The target was a sugar (pentulose or hexulose) kinase from Saccharopolyspora.

Target sequence: MPRTFAETLSFVLRYQAESAEDVAARLRQLGLLGATAEWLEGVAAGAVFASDLEQRALAQVLRVPLEYFADPRTTALVDAVLVLTAALQQRNMQLVGPCRCGSVSAQDYLALYAALLLGSSVNS

Starting nanobody, numbered sequentially along its chain: EVQLVESGGGLVQAGGSLGLSCSASGLIFSDSSMGWYRQAPGKQREFVARIFRKGSTDYADTVKGRFTISRDNAKNTVYLQMNSLKPEDTAVYYCSSLDKSWNNYWGQGTLVTVSS

Co-folded model of the target and the binder:
């Protein structure tokens, strides 16, 4: 069965290691004035519904494609990048930076994934 | 190791009441958001109730007004008081915690059967 929105959100929040307060503050800077740490925790726990607008803002703040939450292929790709990036950080590898142009696409993640794989295989 | 242990499940008549409790260990309870979920046979697990670190609560629409979640930080325990039970409340009830690092932990579950 496909992973829920809440499970997918919790996964990316965990790998980015940011506090609920910091994420909520960035959401408020995007105009979601009702975003609180408790609201975010409720959404991540599956207790609170996130509207389409709120999901878009979450994708932007967390620097993932909006499709991450709905498309299984994009979910798998982004998860793989998150896991691989974390593993490389443990080995003191230089990390890819998120796009600062507003939104990040699945195509951006494909490029990141390919770059991470080439970096890993070139040195073996 | 984080452990969540549910208790209080059993058989109850429709219209009756039942209290569940969940003891937590291996975590910083005061920093955790605690919740109850349930899963009926052949169905997906669904949210029932959540109590946040500062004591605010949230409920599924299907249980509002009938169920009450509470917590006792001194005992590392979260409770679910279930009143006016219906046969459709029959399920395995799971305790859940969400910590500040977004780790989600689950108990083993306790069976609640509501007979008509």
């Amino acid at each position: 069965m496909p992973r829920t929105f809440a499970e997918t959100l919790s996964f990316v929040l965990r790998y980015q290691a940011e506090s609920a307060e910091d994420v909520a503050a960035r959401l408020r800077q995007l105009g979601l004035l009702g975003a609180t740490a408790e609201w975010l925790e409720g959404v991540a726990a599956g207790a609170v519904f996130a509207s389409d607008l709120e999901q878009r803002a979450l994708a932007q703040v967390l620097r993932v494609p909006l499709e991450y939450f709905a498309d299984p292929r994009t979910t798998a790709l982004v998860d793989a990048v998150l896991v691989l990036t974390a593993a490389l950080q443990q080995r003191n590898m230089q990390l890819v930076g998120p796009c600062r142009c507003g939104s990040v696409s699945a195509q951006d993640y494909l490029a990141l994934y390919a770059a991470l794989l080439l970096g890993s295989s070139v040195n073996s | 190791e984080v452990q969540l242990v549910e208790s209080g499940g059993g058989l109850v008549q429709a219209g009756g009441s039942l209290g569940l409790s969940c003891s937590a260990s291996g975590l910083i309870f005061s920093d955790s958001s605690m919740g109850w979920y349930r899963q009926a046979p052949g169905k997906q697990r669904e949210f029932v109730a959540r109590i946040f670190r500062k004591g605010s609560t949230d409920y599924a629409d299907t249980v509002k007004g009938r169920f009450t979640i509470s917590r006792d930080n001194a005992k590392n325990t979260v409770y679910l008081q279930m009143n006016s039970l219906k046969p459709e409340d029959t399920a395995v009830y799971y305790c859940s915690s969400l910590d500040k690092s977004w780790n989600n932990y689950w108990g083993q579950g306790t069976l609640v059967t509501v007979s008509s």

All structures and binding effects described here were computed from models, not measured.

## Variant 1

Compared with the starting nanobody, the binder carrying phenylalanine 52 to serine and leucine 98 to isoleucine showed a gain in predicted affinity. In CDR2, Phe52 had lain against the target's Glu38, Glu41 and Gly42, whereas Ser52 hydrogen-bonded to Glu38. In CDR3, Ile98 settled against target Ala45, which Leu98 had only grazed. Either mutation could have helped, and both were carried forward in the running best.

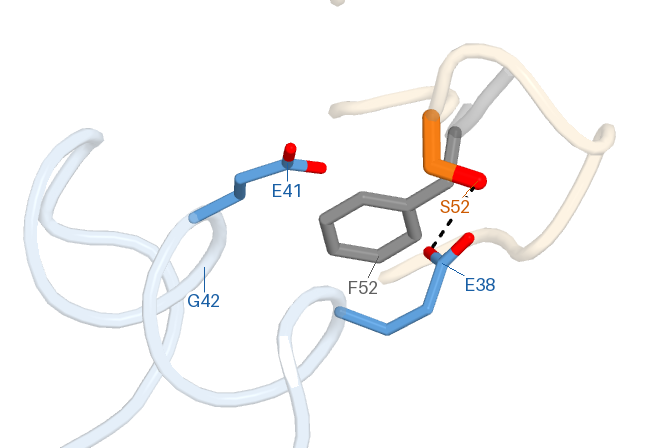
Phenylalanine 52 (gray) to serine (orange), with target Glu38, Glu41 and Gly42 in blue. Here and below, any dashes link polar atoms that lie close in one sampled model; some don't hold up in repeat predictions, and the text doesn't count them.

## Variant 2

Next came lysine 54 to asparagine and asparagine 103 to leucine, which greatly worsened predicted binding. Lys54 in CDR2 had rested against target Glu38, while Asn103 in CDR3 had hardly reached target Arg14. The variant could not be placed reliably on the target. Removing a positive charge beside a glutamate may have contributed.

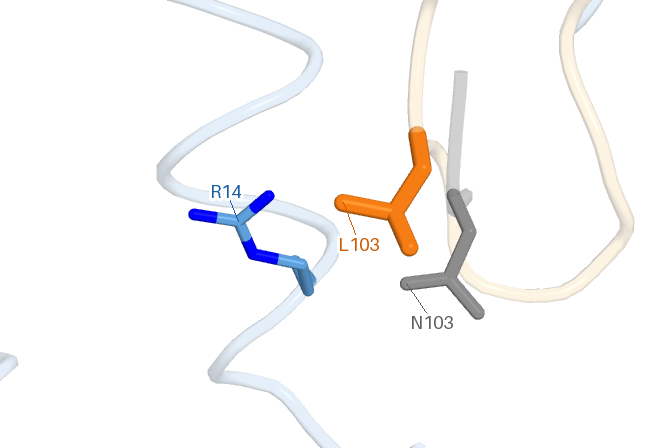
Asparagine 103 to leucine, beside target Arg14.

## Variant 3

With serine 52 to lysine and isoleucine 98 to asparagine, modelled recognition was poorer than in the running best. Lys52 replaced the hydrogen bond to target Glu38 with a salt bridge, but polar Asn98 gave up most of the packing against target Ala45. Two other binder residues also lost contacts, Arg50 with target Gly42 and Asp58 with target Ala47. These losses may have outweighed the new charge pair.

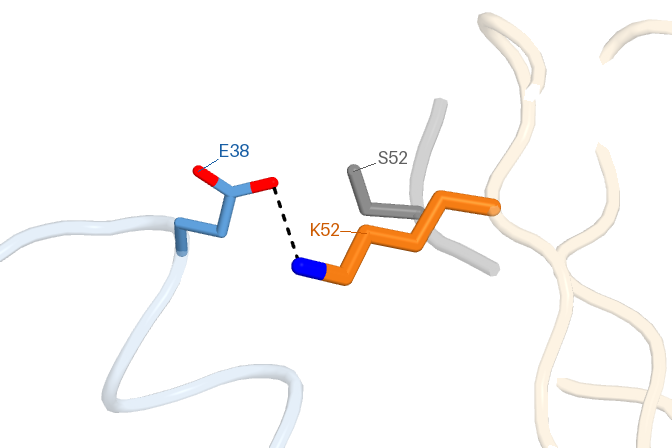
Serine 52 to lysine, beside target Glu38.

## Variant 4

The variant with serine 52 to histidine and serine 56 to histidine was predicted to bind far worse. Ser52 had hydrogen-bonded to target Glu38, and its CDR2 neighbour Ser56 had brushed the same residue. No dependable bound structure emerged, so crowding by the two rings remained only a possibility.

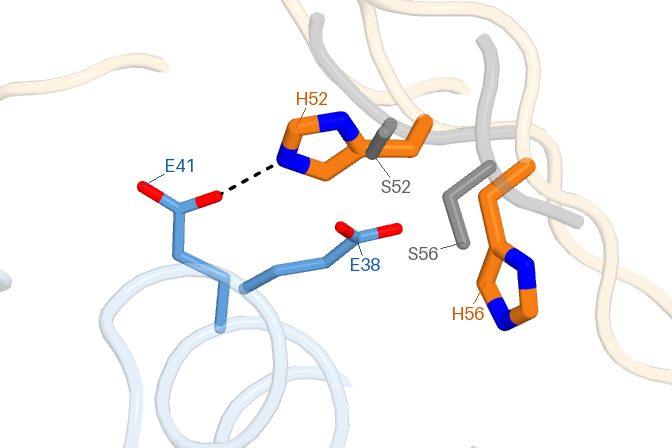
Serines 52 and 56 to histidine, near target Glu38 and Glu41.

## Variant 5

Against the running best, the binder carrying arginine 53 to lysine and tryptophan 102 to isoleucine showed a large loss of predicted affinity. Arg53 in CDR2 had formed a salt bridge with target Glu41. Trp102 in CDR3 had nestled among the target's Leu13, Arg14, Ala20, Leu40, Glu41 and Ala44, hydrogen-bonding to the backbone of Glu18. The variant's placement was uncertain, but isoleucine, smaller and without a side-chain donor, probably could not fill that role.

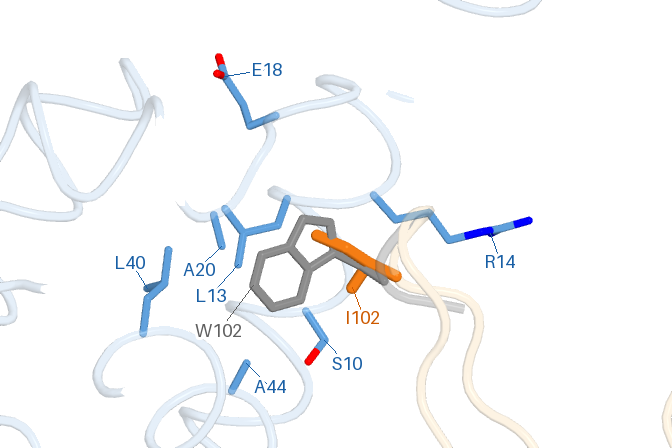
Tryptophan 102 to isoleucine, overlaid on the earlier pose near target Leu13, Glu18 and Leu40.

## Variant 6

Arginine 53 to lysine was then paired with asparagine 103 to tyrosine, which sharply worsened computed binding. Lys53 kept the salt bridge to target Glu41, and Tyr103 made fuller contact with target Arg14. However, the binder's Trp102 lost its hydrogen bond to target Glu18, and its Asp58 left target Ala47. These changes did not clearly explain so large a drop.

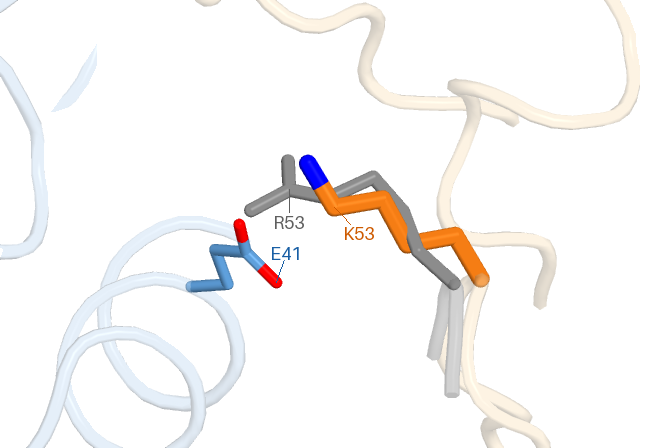
Arginine 53 to lysine, beside target Glu41.

## Variant 7

With isoleucine 98 to leucine and tryptophan 102 to phenylalanine, predicted recognition was far poorer than in the running best. Residue 98 shifted from target Ala45 to Ala44. Phe102 still met the target's Leu13, Ala20 and Ala44, and its backbone hydrogen-bonded to Arg14, but packing against Arg14, Leu40 and Glu41 disappeared along with the Glu18 bond. This suggested that an aromatic ring needed tryptophan's size and ring NH to suit the pocket.

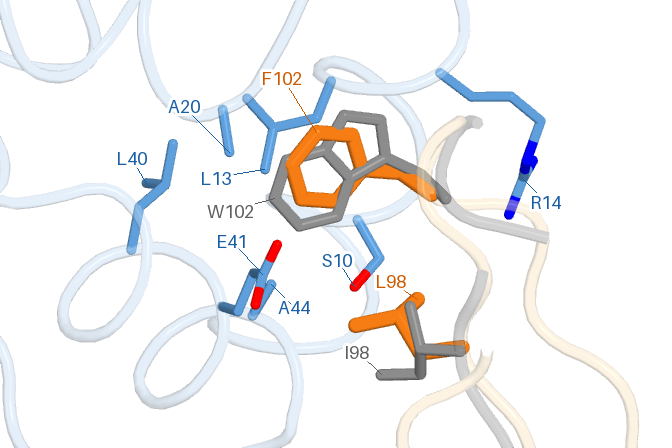
Tryptophan 102 to phenylalanine and isoleucine 98 to leucine, near target Leu13, Ala20 and Ala44.

## Variant 8

The variant with arginine 50 to threonine and tryptophan 102 to methionine was predicted to bind much worse, and it yielded no trustworthy complex. Arg50 in CDR2 had lain against the target's Glu41, Gly42 and Ala47, forming a salt bridge with Glu41. Threonine lacked that reach and charge, and flexible methionine was probably a poor substitute for a flat indole ring.

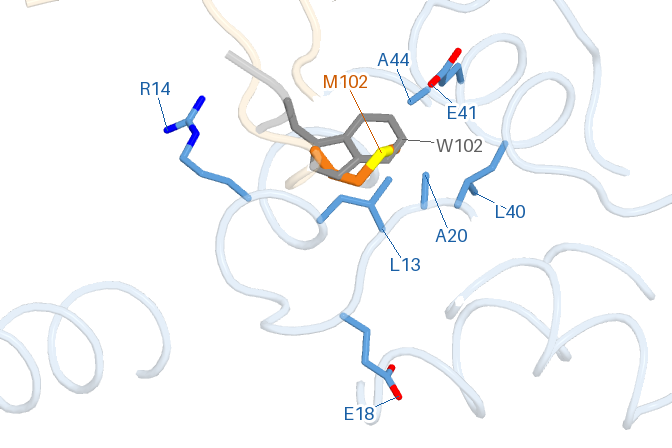
Tryptophan 102 to methionine, near target Leu13, Glu18 and Leu40.

## Variant 9

Relative to the running best, the binder carrying arginine 50 to asparagine and arginine 53 to tyrosine showed a steep fall in computed affinity. Both arginines had paired with target Glu41. Without them the binder found no convincing position despite retaining Trp102, suggesting that positive charge mattered opposite this acidic helix.

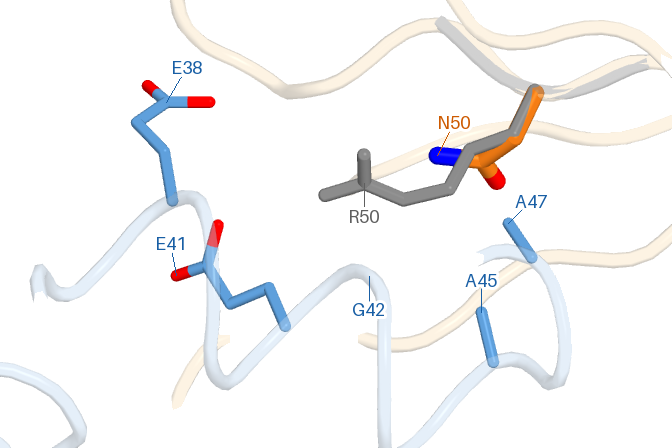
Arginine 50 to asparagine, overlaid on the earlier pose near target Glu41, Gly42 and Ala47.

## Variant 10

Next came aspartate 58 to leucine and isoleucine 98 to leucine, which improved predicted binding. Leu58 in CDR2 touched target Ala47 as aspartate had, but offered a nonpolar partner for its methyl group and removed a negative charge near an acidic surface. Leu98 reached target Ala44 as well as Ala45. Either effect could have accounted for the gain, and both mutations entered the running best.

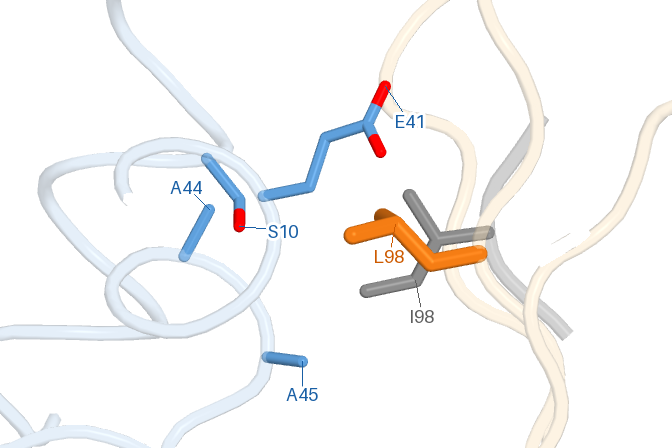
Isoleucine 98 to leucine, near target Ala44 and Ala45.

## Variant 11

With leucine 98 to valine and tryptophan 102 to asparagine, modelled recognition was far poorer than in the new running best. Leu98 had covered target Ala44 and Ala45, and Trp102 had filled the adjoining pocket. Shrinking both probably removed too much nonpolar surface, though the resulting structure was too uncertain to show it.

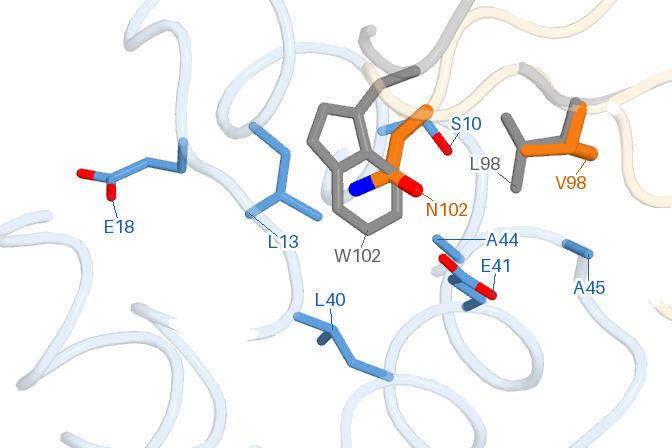
Tryptophan 102 to asparagine and leucine 98 to valine, overlaid on the earlier pose near target Leu13, Ala44 and Ala45.

## Variant 12

The variant with arginine 50 to histidine and tryptophan 102 to isoleucine was predicted to bind far worse and had no reliable placement. In the running best, Arg50 had rested on target Ala45 and Ala47. Histidine may have been too short to do so, while isoleucine again lacked the indole that bonded to target Glu18.

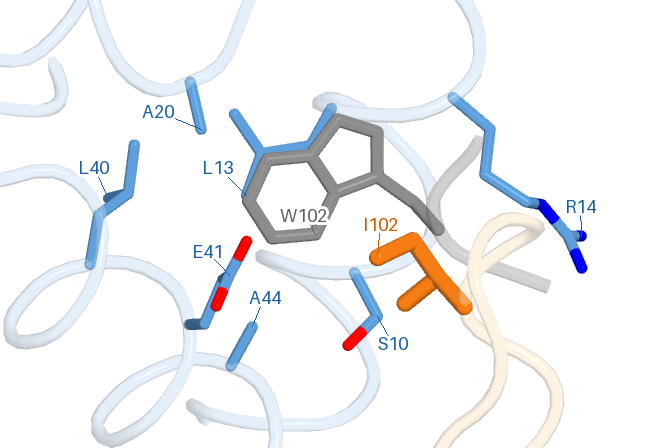
Tryptophan 102 to isoleucine, near target Leu13, Arg14 and Leu40.

## Variant 13

Compared with the running best, the binder carrying arginine 50 to aspartate and arginine 53 to lysine showed a large loss of expected affinity. Arg50 had contacted target Ala45 and Ala47, and Arg53 had paired with target Glu41. The new contacts could not be established. Lysine preserved a positive charge, but Asp50 may have been repelled by the target's nearby glutamates.

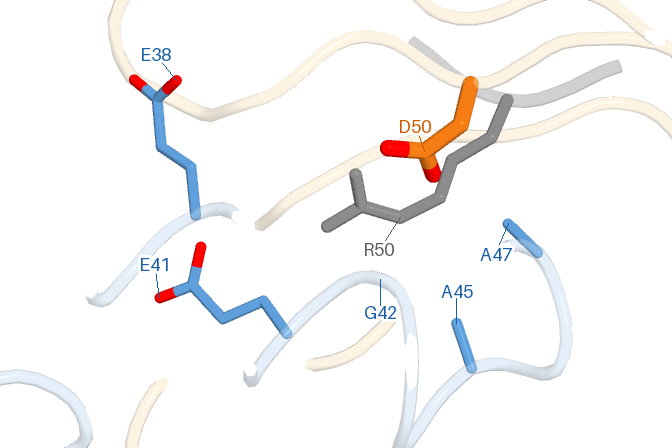
Arginine 50 to aspartate, near target Glu41, Ala45 and Ala47.

## Variant 14

Then came serine 52 to arginine and asparagine 103 to arginine, which left predicted binding about the same. Arg52 leaned on target Glu38 without serine's hydrogen bond. Arg103 gained packing against target Arg14, while the binder's Trp102 lost its bond to target Glu18. Gains and losses may have cancelled, and neither mutation was kept.

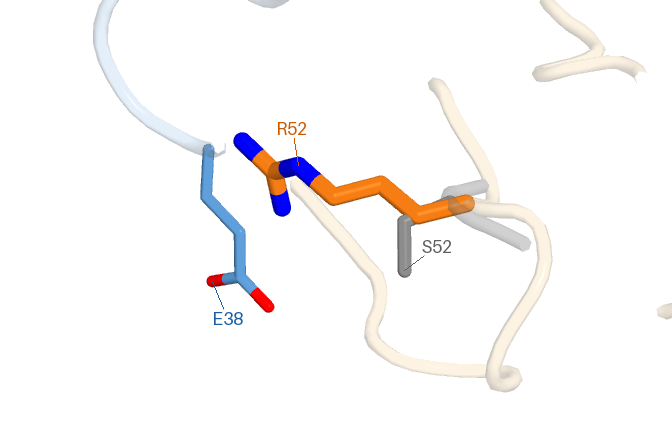
Serine 52 to arginine, beside target Glu38.

## Variant 15

With tryptophan 102 to glutamate and asparagine 103 to glutamate, computed recognition was far poorer than in the running best. Both original residues had been near target Arg14, yet placing acids there produced no credible complex. Burying a charge where tryptophan had met target Leu13 and Leu40 would probably have been costly.

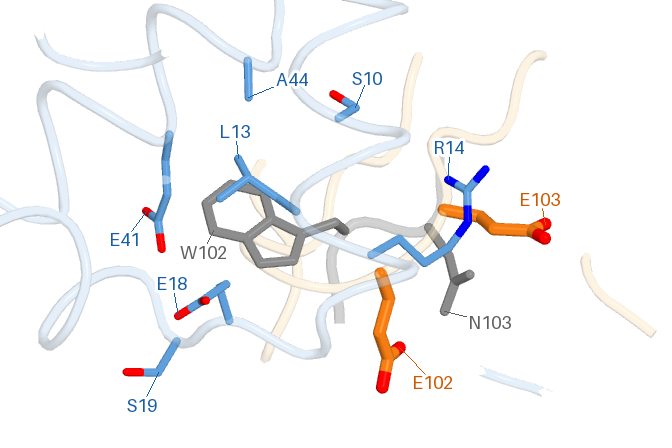
Tryptophan 102 and asparagine 103 to glutamate, overlaid on the earlier pose near target Leu13, Arg14 and Glu18.

## Variant 16

The variant with serine 52 to phenylalanine and serine 56 to asparagine was predicted to bind better. Phe52 gave up serine's hydrogen bond but covered target Glu38 and Gly42. Asn56 lay against Glu38 and hydrogen-bonded to it, where Ser56 had made only slight contact. The binder's Leu98 moved off target Ala44 and Ala45. The pair may have helped by supplying both ring packing and a polar partner for Glu38, and this variant became the running best.

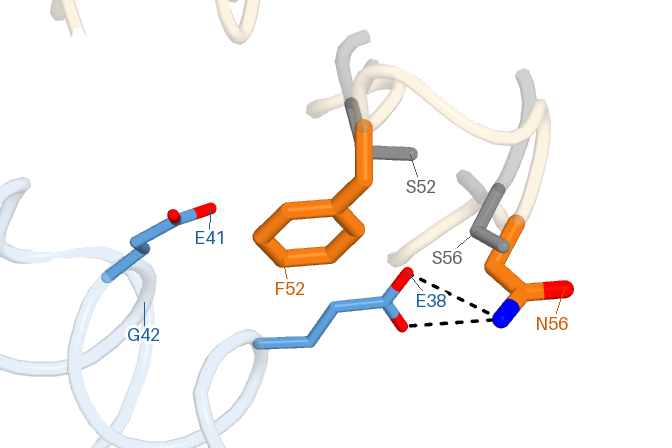
Serine 52 to phenylalanine and serine 56 to asparagine, near target Glu38, Glu41 and Gly42.

## Variant 17

Against the running best, the binder carrying aspartate 31 to glutamate and lysine 100 to arginine showed essentially no change in predicted affinity. Neither position 31 in CDR1 nor position 100 in CDR3 touched the target consistently, before or after, and both kept their charge. The mutations were not retained.

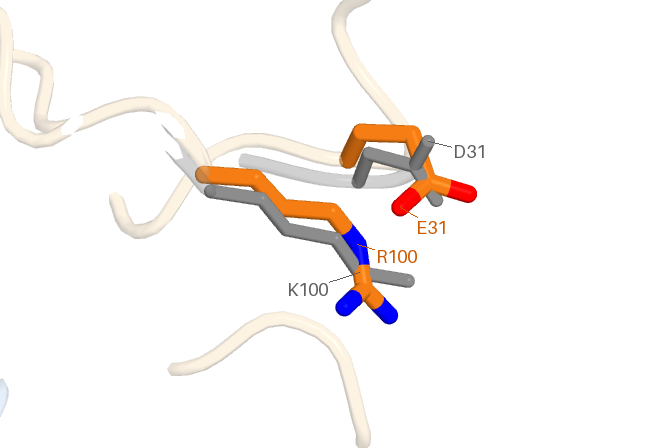
Lysine 100 to arginine and aspartate 31 to glutamate, with no target residue close enough to draw.

## Variant 18

Next came arginine 50 to methionine and tryptophan 102 to glutamate, which greatly worsened modelled binding and left the binder's position unresolved. Methionine removed the charge of Arg50, which had rested on target Ala45. Glutamate probably suited neither the nonpolar lining of tryptophan's pocket nor the neighbouring target Glu41.

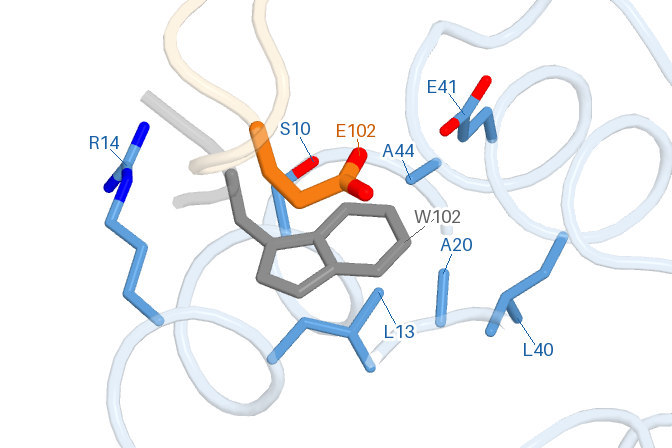
Tryptophan 102 to glutamate, near target Leu13, Leu40 and Glu41.

## What the predictions favored

The best design overall was variant 16: EVQLVESGGGLVQAGGSLGLSCSASGLIFSDSSMGWYRQAPGKQREFVARIFRKGNTLYADTVKGRFTISRDNAKNTVYLQMNSLKPEDTAVYYCSSLDKSWNNYWGQGTLVTVSS

Its predicted binding was far better than that of the starting nanobody. Positions 52 and 98 had returned to their original residues, so the net gain came from serine 56 to asparagine and aspartate 58 to leucine, taken together.

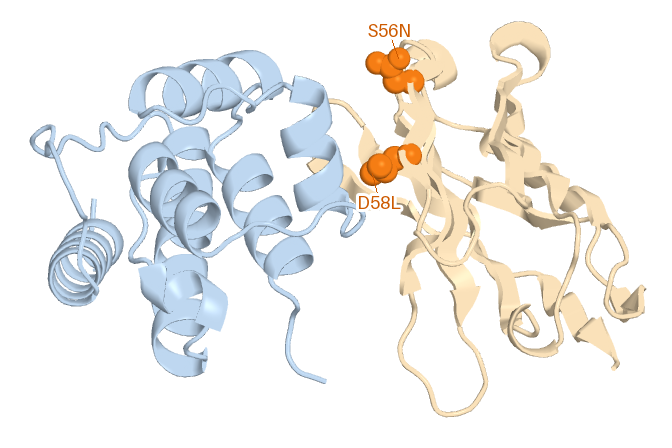
The final complex, with the target pale blue, the binder pale orange and the changed side chains, Asn56 and Leu58, as orange spheres.

The predictions favored a binder anchored by tryptophan at 102, filling the target's pocket around Leu13, Ala20, Leu40 and Ala44 and bonding to the Glu18 backbone. Every replacement fared far worse, although each came with a second mutation. The same held for the binder's arginines at 50 and 53, which in the final design lay against target Ala45 and formed a salt bridge with target Glu41, respectively.

Around target Glu38, the preferred combination was a phenyl ring at binder position 52 and a hydrogen-bonding amide at 56. Target Ala47 was best matched by the binder's nonpolar Leu58 and framework Phe47. Framework Tyr37 bonded to the backbone of target Ala45, and the binder's Leu98 supplied nonpolar packing against target Glu41.

The changes to avoid, on these predictions, were a smaller or charged residue at 102, loss of either arginine, and paired histidines at 52 and 56. An added salt bridge did not ensure a gain, and conservative swaps away from the interface offered no benefit.